# Fitting a minibinder to a RiboL-PSP-HEPN domain

This site on a bacterial RiboL-PSP-HEPN domain-containing protein poses a mixed chemical problem. Aromatic and aliphatic side chains lie among amides, acids and lysines, and a 66-residue helical binder has to accommodate them all. Nothing here comes from an assay: every structure and every effect on binding is a model's prediction.

Target sequence: MDVTYIKHRLDLYVGSIQYGVGNCKNAYAYLKQKNDELNEAWRNGTTHSLNELGHLDKVFKDYLILKIAGLFDKRGDTLSLFSLQKFLQNNLPDSEGLFAPGFVEIQNKYQDTIKKVVKVRHKAVAHTSDDFPDNILYTQDLLAMPIMEFLKDVENLAAQVGTITFPVR

Starting binder: TVLEILRSLERRARSPAVKRVLRKLIRRVEETDANGPEATDELRSAVARAIYYFSQYIEREERAAQ

Here is the predicted structure of the unmutated complex.
């Protein structure tokens, strides 16, 4: 077992997840702020404001959908929660207990949110003219979902895995 | 108003599919106004997106017709 390689890979998993979650938290906070502006523009009927806010709504919701769905990507060449679990099972089986119960708890607690986000990921990224014009309306009411709570729980889980210590030789 | 914007886009659109989606949104907004409850975040988002993306699409249709 190459401890230096395993530590490097673990740090990469934890760091990538933490970085992605941090960006998602910022994007969600911005989306929430812009939702307030959208409500005001709706009341006033100003075309310019609604136009710009419609673009931002799609861009930020698509970003959140892609990043959150990516945490549950099962492909082996991705830095996801599933690939982190497999990495721990294969390389740090004695320490997998720091991750697995919390990961199961997150999947159970946020099942509806995860299912909705994963289901629409392909529509947010891969669609061109096939579903046009209906694809413009593939919105998710992310502000009604417990997105910030979910992101904080994922962040805490990643931090727990980051406490794994390696023997110094 | 939002309805005035949507109705203008619907009249201008040449695509039957774009017209259909705009009519659906117009109906949903009319139902919200008639029934008194505020529009949902989802409806406001859908309408704002339609205004952004369909305006650009319709402008392309109009230019192509020149």

Each candidate is built on the current lead, initially the starting binder, and compared with it.

## The central stretch and start of helix 3

Is the R49N + Y53F candidate predicted to bind more strongly than the current lead? No, far more weakly. The binder's Arg49 forms a salt bridge with target Asp57, and both it and Tyr53 rest against target Lys58 and Ile136. The candidate has no reliable docked structure, so neither mutation can be singled out.

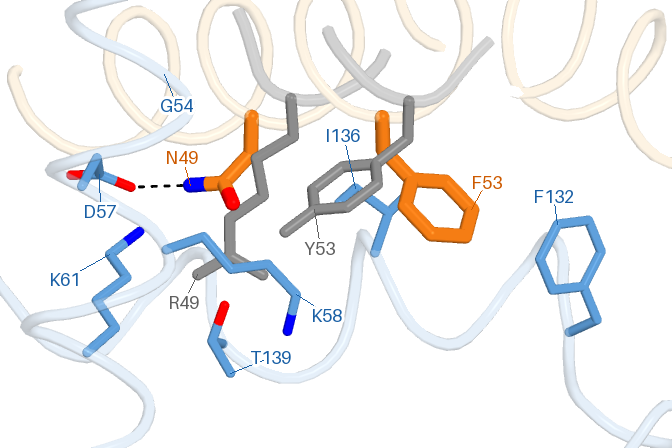
R49N + Y53F near target Asp57, Lys58 and Ile136, with old side chains gray, new ones orange and target residues blue. Throughout, dashed lines are the polar contacts of just the one model drawn; some don't hold up in repeat predictions, and the text doesn't count them.

Should we expect S45Q + A46Q to keep, gain or lose binding? It is likely to gain, and becomes the current lead. Binder Ser45 hydrogen-bonds to target Asp57 and Lys61; Gln45 keeps the Lys61 bond and reaches Asn35. Gln46 bonds to the backbone of target Leu137, which alanine only grazes. Longer polar side chains seem to span the gap better, though the pair shares the credit.

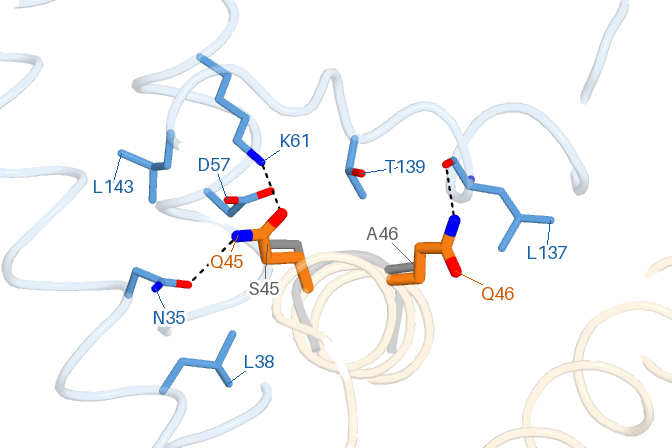
S45Q + A46Q with target Asn35, Lys61 and Leu137.

Does R49Y + Y52T improve the modelled fit? No, predicted binding worsens sharply. The mutations remove the binder's Arg49 salt bridge and the Tyr52 ring that meets target Asn51 and His55. No dependable complex emerges to show which matters more.

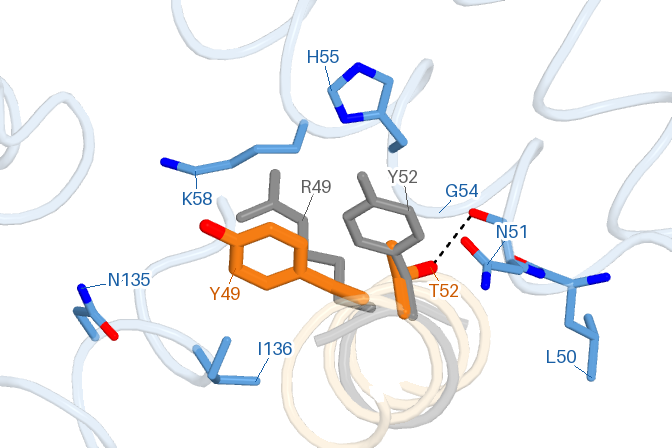
R49Y + Y52T with target Asn51, His55 and Lys58.

True or false: D41N + R49K would outperform the current lead in predicted binding? False, the two roughly tie. Binder Asn41 loses the aspartate's hydrogen bond to target Asn35, and Lys49 keeps only the contact with target Ile136. The salt bridge to Asp57 appears dispensable in this combination.

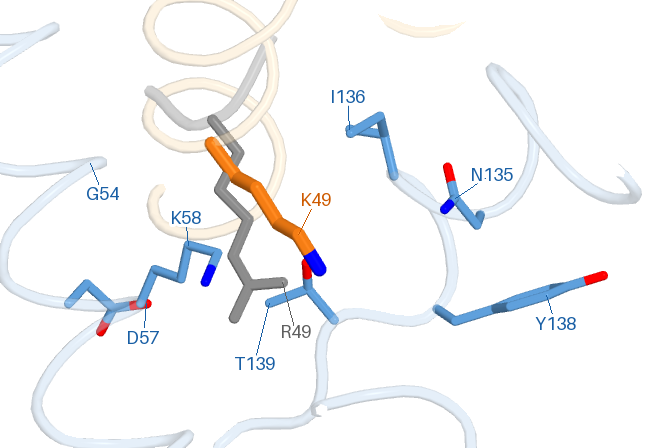
R49K with target Asp57, Lys58 and Ile136.

Is E42Q a stronger binder in the model? No, about equivalent. Binder Glu42 hardly reaches target Thr139, whereas glutamine bonds to its backbone. Some packing slips elsewhere, possibly offsetting the new bond.

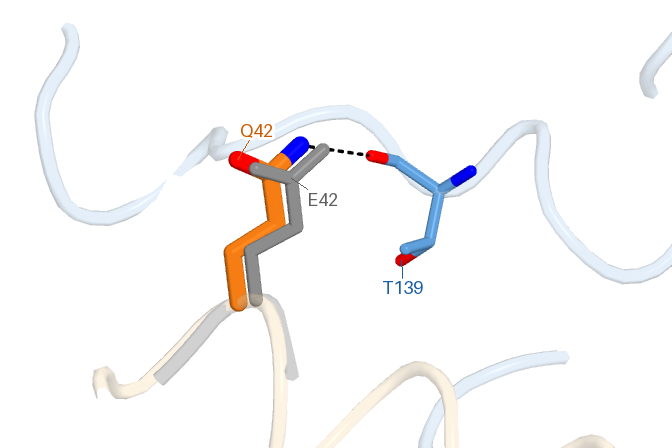
E42Q beside target Thr139.

What is expected of R49Q: binding kept, gained or lost? A gain is likely, and this candidate takes over as the current lead. Binder Arg49 pairs with target Asp57 but also brings positive charge close to Lys61. Glutamine hydrogen-bonds to Asp57 and Thr139 while still lying against Gly54 and Lys58. A neutral amide of this length plausibly satisfies the acid without repelling the lysines.

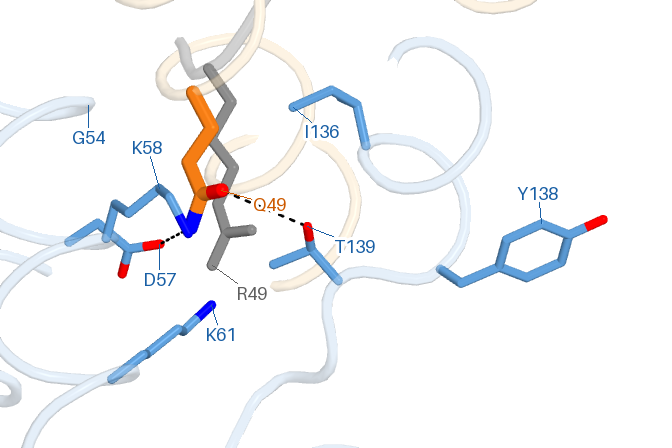
R49Q among target Asp57, Lys58, Lys61 and Thr139.

Does E42Y + Q46N make the surfaces more complementary? No, computed binding worsens. Binder Tyr42 spreads over target Thr139, Gln140 and Asp141, where glutamate has little contact. The shorter Asn46 bonds to Thr139 but gives up target Leu137, as does binder Leu25. Losing that hold may outweigh the new contacts.

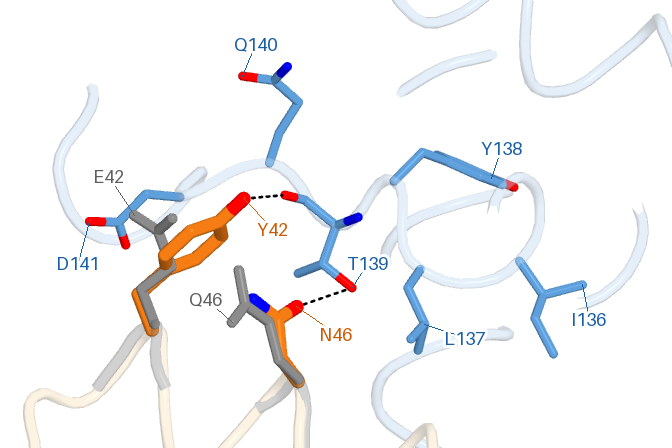
E42Y + Q46N along target Leu137 to Asp141.

## The hydrophobic patches and their edges

True or false: A50L + I51T would beat the current lead in the model? False, it falls far behind. Binder Leu50 reaches target Leu137, where alanine only brushes Ile136, and Thr51 keeps the isoleucine's contact with target Leu50 but loses Asn51. Helix 2 also loses packing against target Pro133 and Leu137, suggesting that the added bulk may displace it.

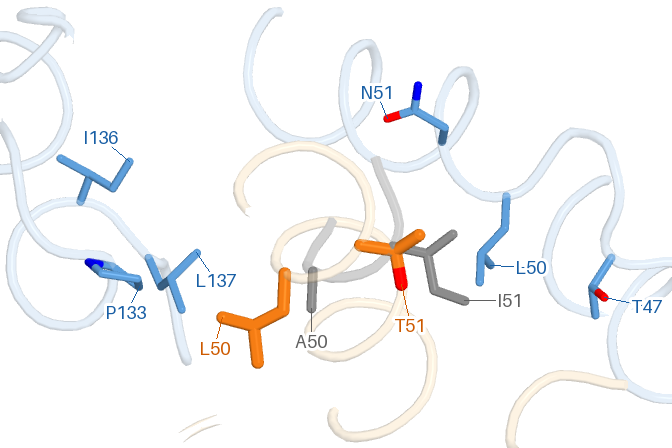
A50L + I51T with target Leu50, Asn51 and Leu137.

Is V2P predicted to be stronger? No, much the same. Near the start of helix 1, proline lies against target Trp42 just as valine does. Both are small and nonpolar, and a helix's first turn often tolerates proline.

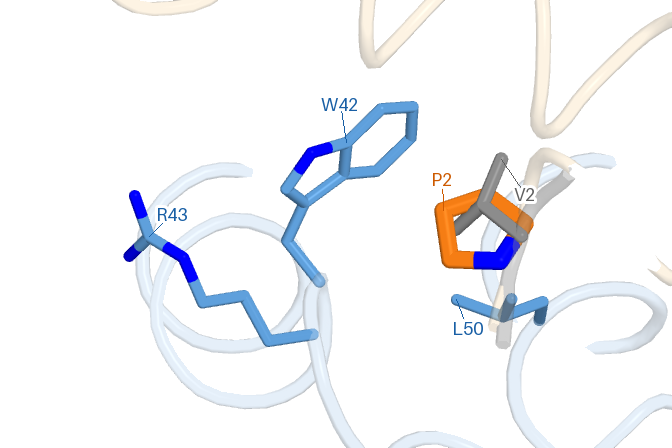
V2P beside target Trp42.

Would R20G be expected to keep, gain or lose binding? It is likely to keep it. Glycine removes the salt bridge between Arg20, on the binder's helix 2, and target Asp134. That pair seems to contribute little, perhaps because water competes for both charges.

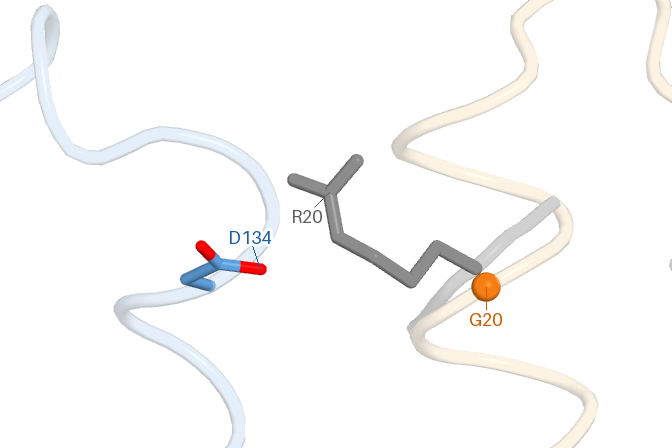
R20G opposite target Asp134.

Does V2N + E42D improve the predicted interface? No, modelled binding is much worse, with no trustworthy placement of the binder. Asparagine replaces the nonpolar valine on target Trp42, and aspartate shortens a binder side chain that makes little contact. The first is the likelier culprit, but neither is tested alone.

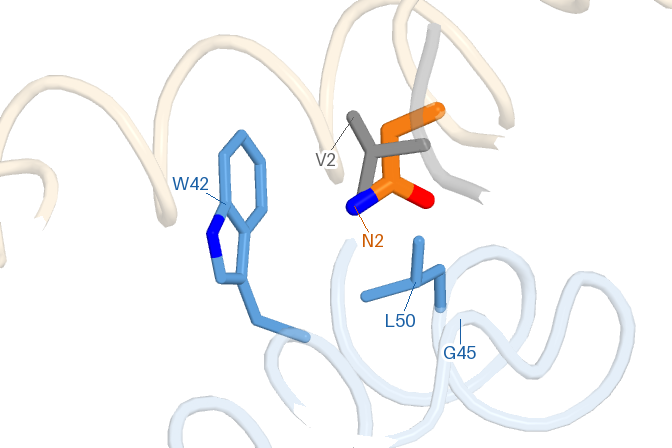
V2N beside target Trp42.

## The polar face of helix 3

True or false: Y52H would outperform the current lead in predicted binding? True, and it becomes the new lead. Binder Tyr52 now simply rests on target Asn51, Gly54 and His55. Histidine stays against Asn51 and His55 and adds a hydrogen bond to Asn51, so the smaller ring probably places its polar atoms better.

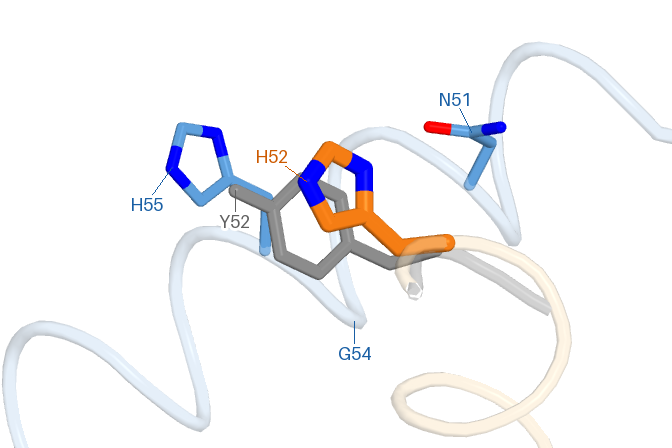
Y52H with target Asn51, Gly54 and His55.

Is V18I + Q45R a stronger binder by prediction? No, about equivalent. Binder Ile18 sits on target Pro133 as valine does. Arg45 forms a salt bridge with target Asp141, but trades the glutamine's hydrogen bond to Lys61 for a like-charge approach. The effects may cancel.

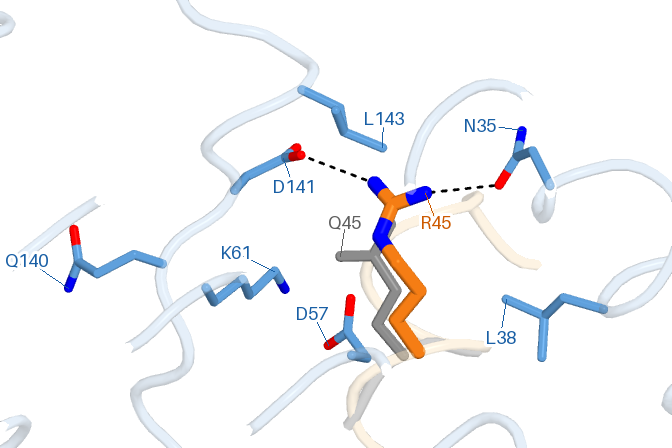
Q45R with target Asn35, Lys61 and Asp141.

Is Q49W expected to keep, gain or lose binding? It is likely to lose some. Tryptophan retains the hydrogen bond to target Asp57 and adds packing on Ile136, but binder positions 49 and 46 both lose their bonds to target Thr139. The rigid ring apparently suits this polar network less well than glutamine.

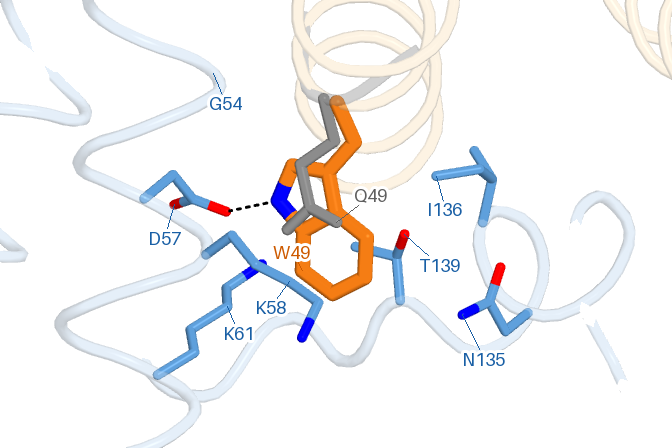
Q49W among target Asp57, Lys58, Ile136 and Thr139.

## The nonpolar contacts and the N-terminus

Does A48M improve the computed fit? No, predicted binding falls steeply, and the model cannot settle on a complex. Binder Ala48 sits against target Leu38, probably in a space too tight for methionine.

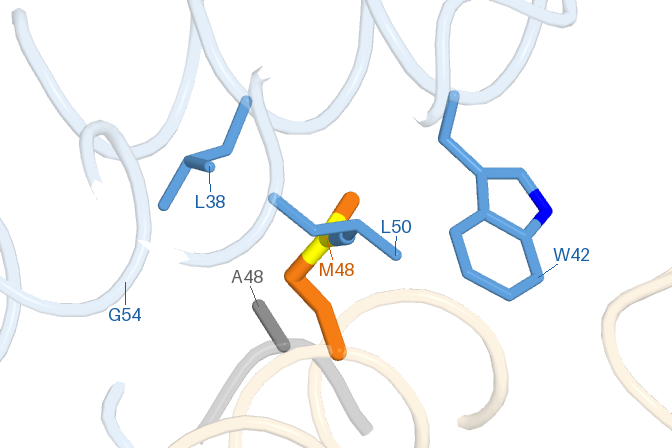
A48M with target Leu38, Trp42 and Leu50.

True or false: I5T would bind better than the current lead in the model? False, they are about level. On the binder's helix 1, threonine preserves the isoleucine's contact with target Thr47 and adds a hydrogen bond. That bond may only repay the cost of taking a hydroxyl out of water.

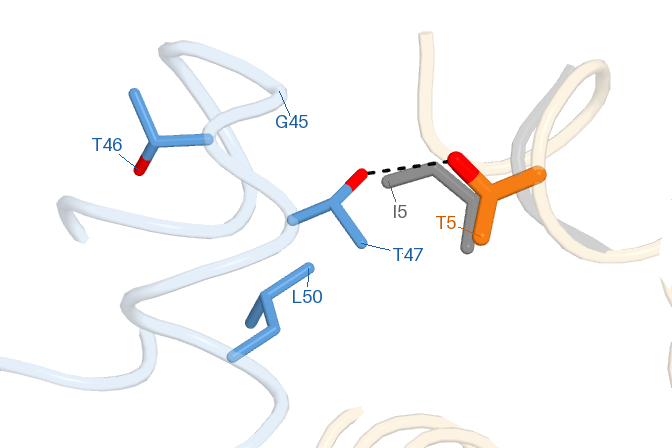
I5T beside target Thr47.

Is T1S predicted to bind more tightly? No, about equally. Binder Thr1 only skims target Gly45 and serine makes no lasting contact, so there seems little to lose.

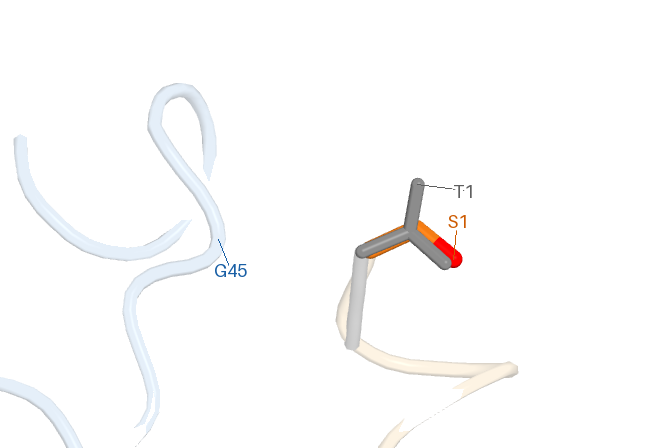
T1S near target Gly45.

Should F54E be expected to keep, gain or lose binding? A large loss is likely. Binder Phe54 nestles against target Phe132, Pro133 and Ile136, while glutamate holds none of them. Contacts as distant as target Trp42 also slip, suggesting that the ring helps seat the whole binder.

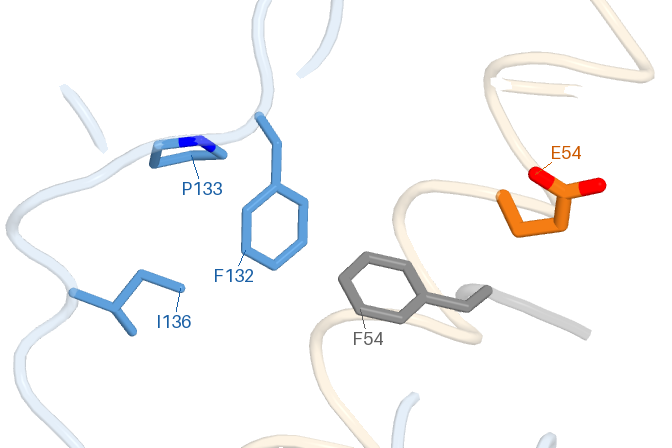
F54E with target Phe132, Pro133 and Ile136.

Does L25F improve complementarity in the model? No, predicted binding worsens. Phenylalanine touches target Leu137 as leucine does, but binder Val21 loses Leu137 and Val18 loses target Pro133. The larger ring may push helix 2 away.

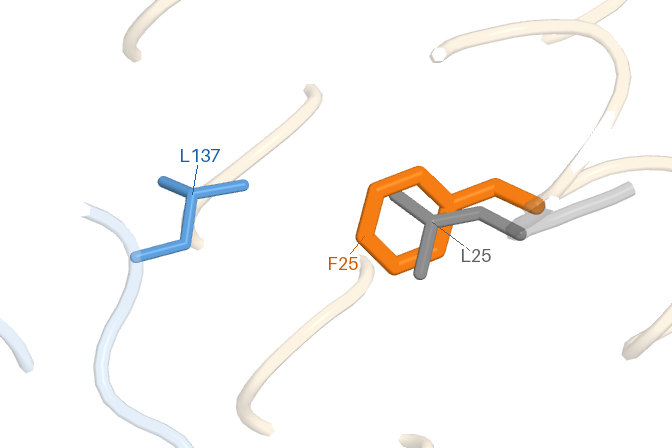
L25F beside target Leu137.

## The complete interface

The best design carries S45Q + A46Q + R49Q + Y52H, all on helix 3. Its modelled interface is confident, and it is predicted to bind far better than the starting binder.

Final binder: TVLEILRSLERRARSPAVKRVLRKLIRRVEETDANGPEATDELRQQVAQAIHYFSQYIEREERAAQ

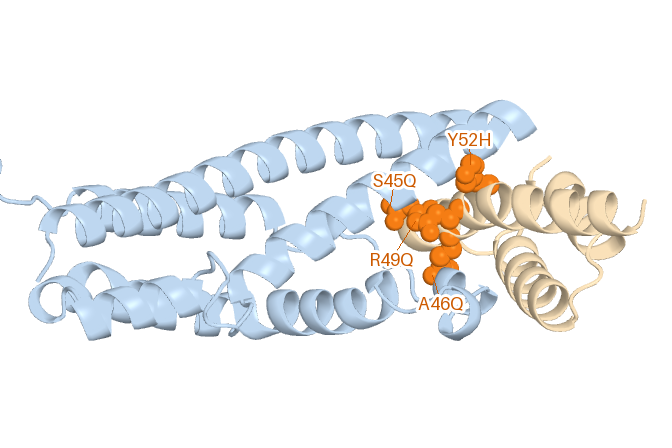
The final complex, with the target pale blue, the binder pale orange and the mutated side chains as orange spheres.

What does this target want from a binder? The predictions favor closely fitted nonpolar contacts flanking a neutral hydrogen-bonding network. Binder Phe54 covers target Phe132, Pro133 and Ile136, with Val18, Val21 and Leu25 alongside on Pro133 and Leu137. Binder Ala48 offers a small side chain to target Leu38. Target Trp42 is surrounded by binder Val2, Val29, Ala39, Arg44 and Val47, though of these only position 2 is varied.

Between those patches, the predictions favor glutamines at binder positions 45, 46 and 49, reaching target Asn35, Asp57, Lys61, Thr139 and the Leu137 backbone. Histidine at binder position 52 suits target Asn51. Positions 1, 5 and 20 appear more forgiving.

The model argues against extra bulk at binder positions 25, 48 and 49, and against an acid at 54. Paired mutations also suggest caution about enlarging Ala50, shortening Gln46 or making Val2 or Ile51 polar. An added hydrogen bond or salt bridge does not by itself raise predicted binding; it seems to help only when the neighboring contacts largely survive.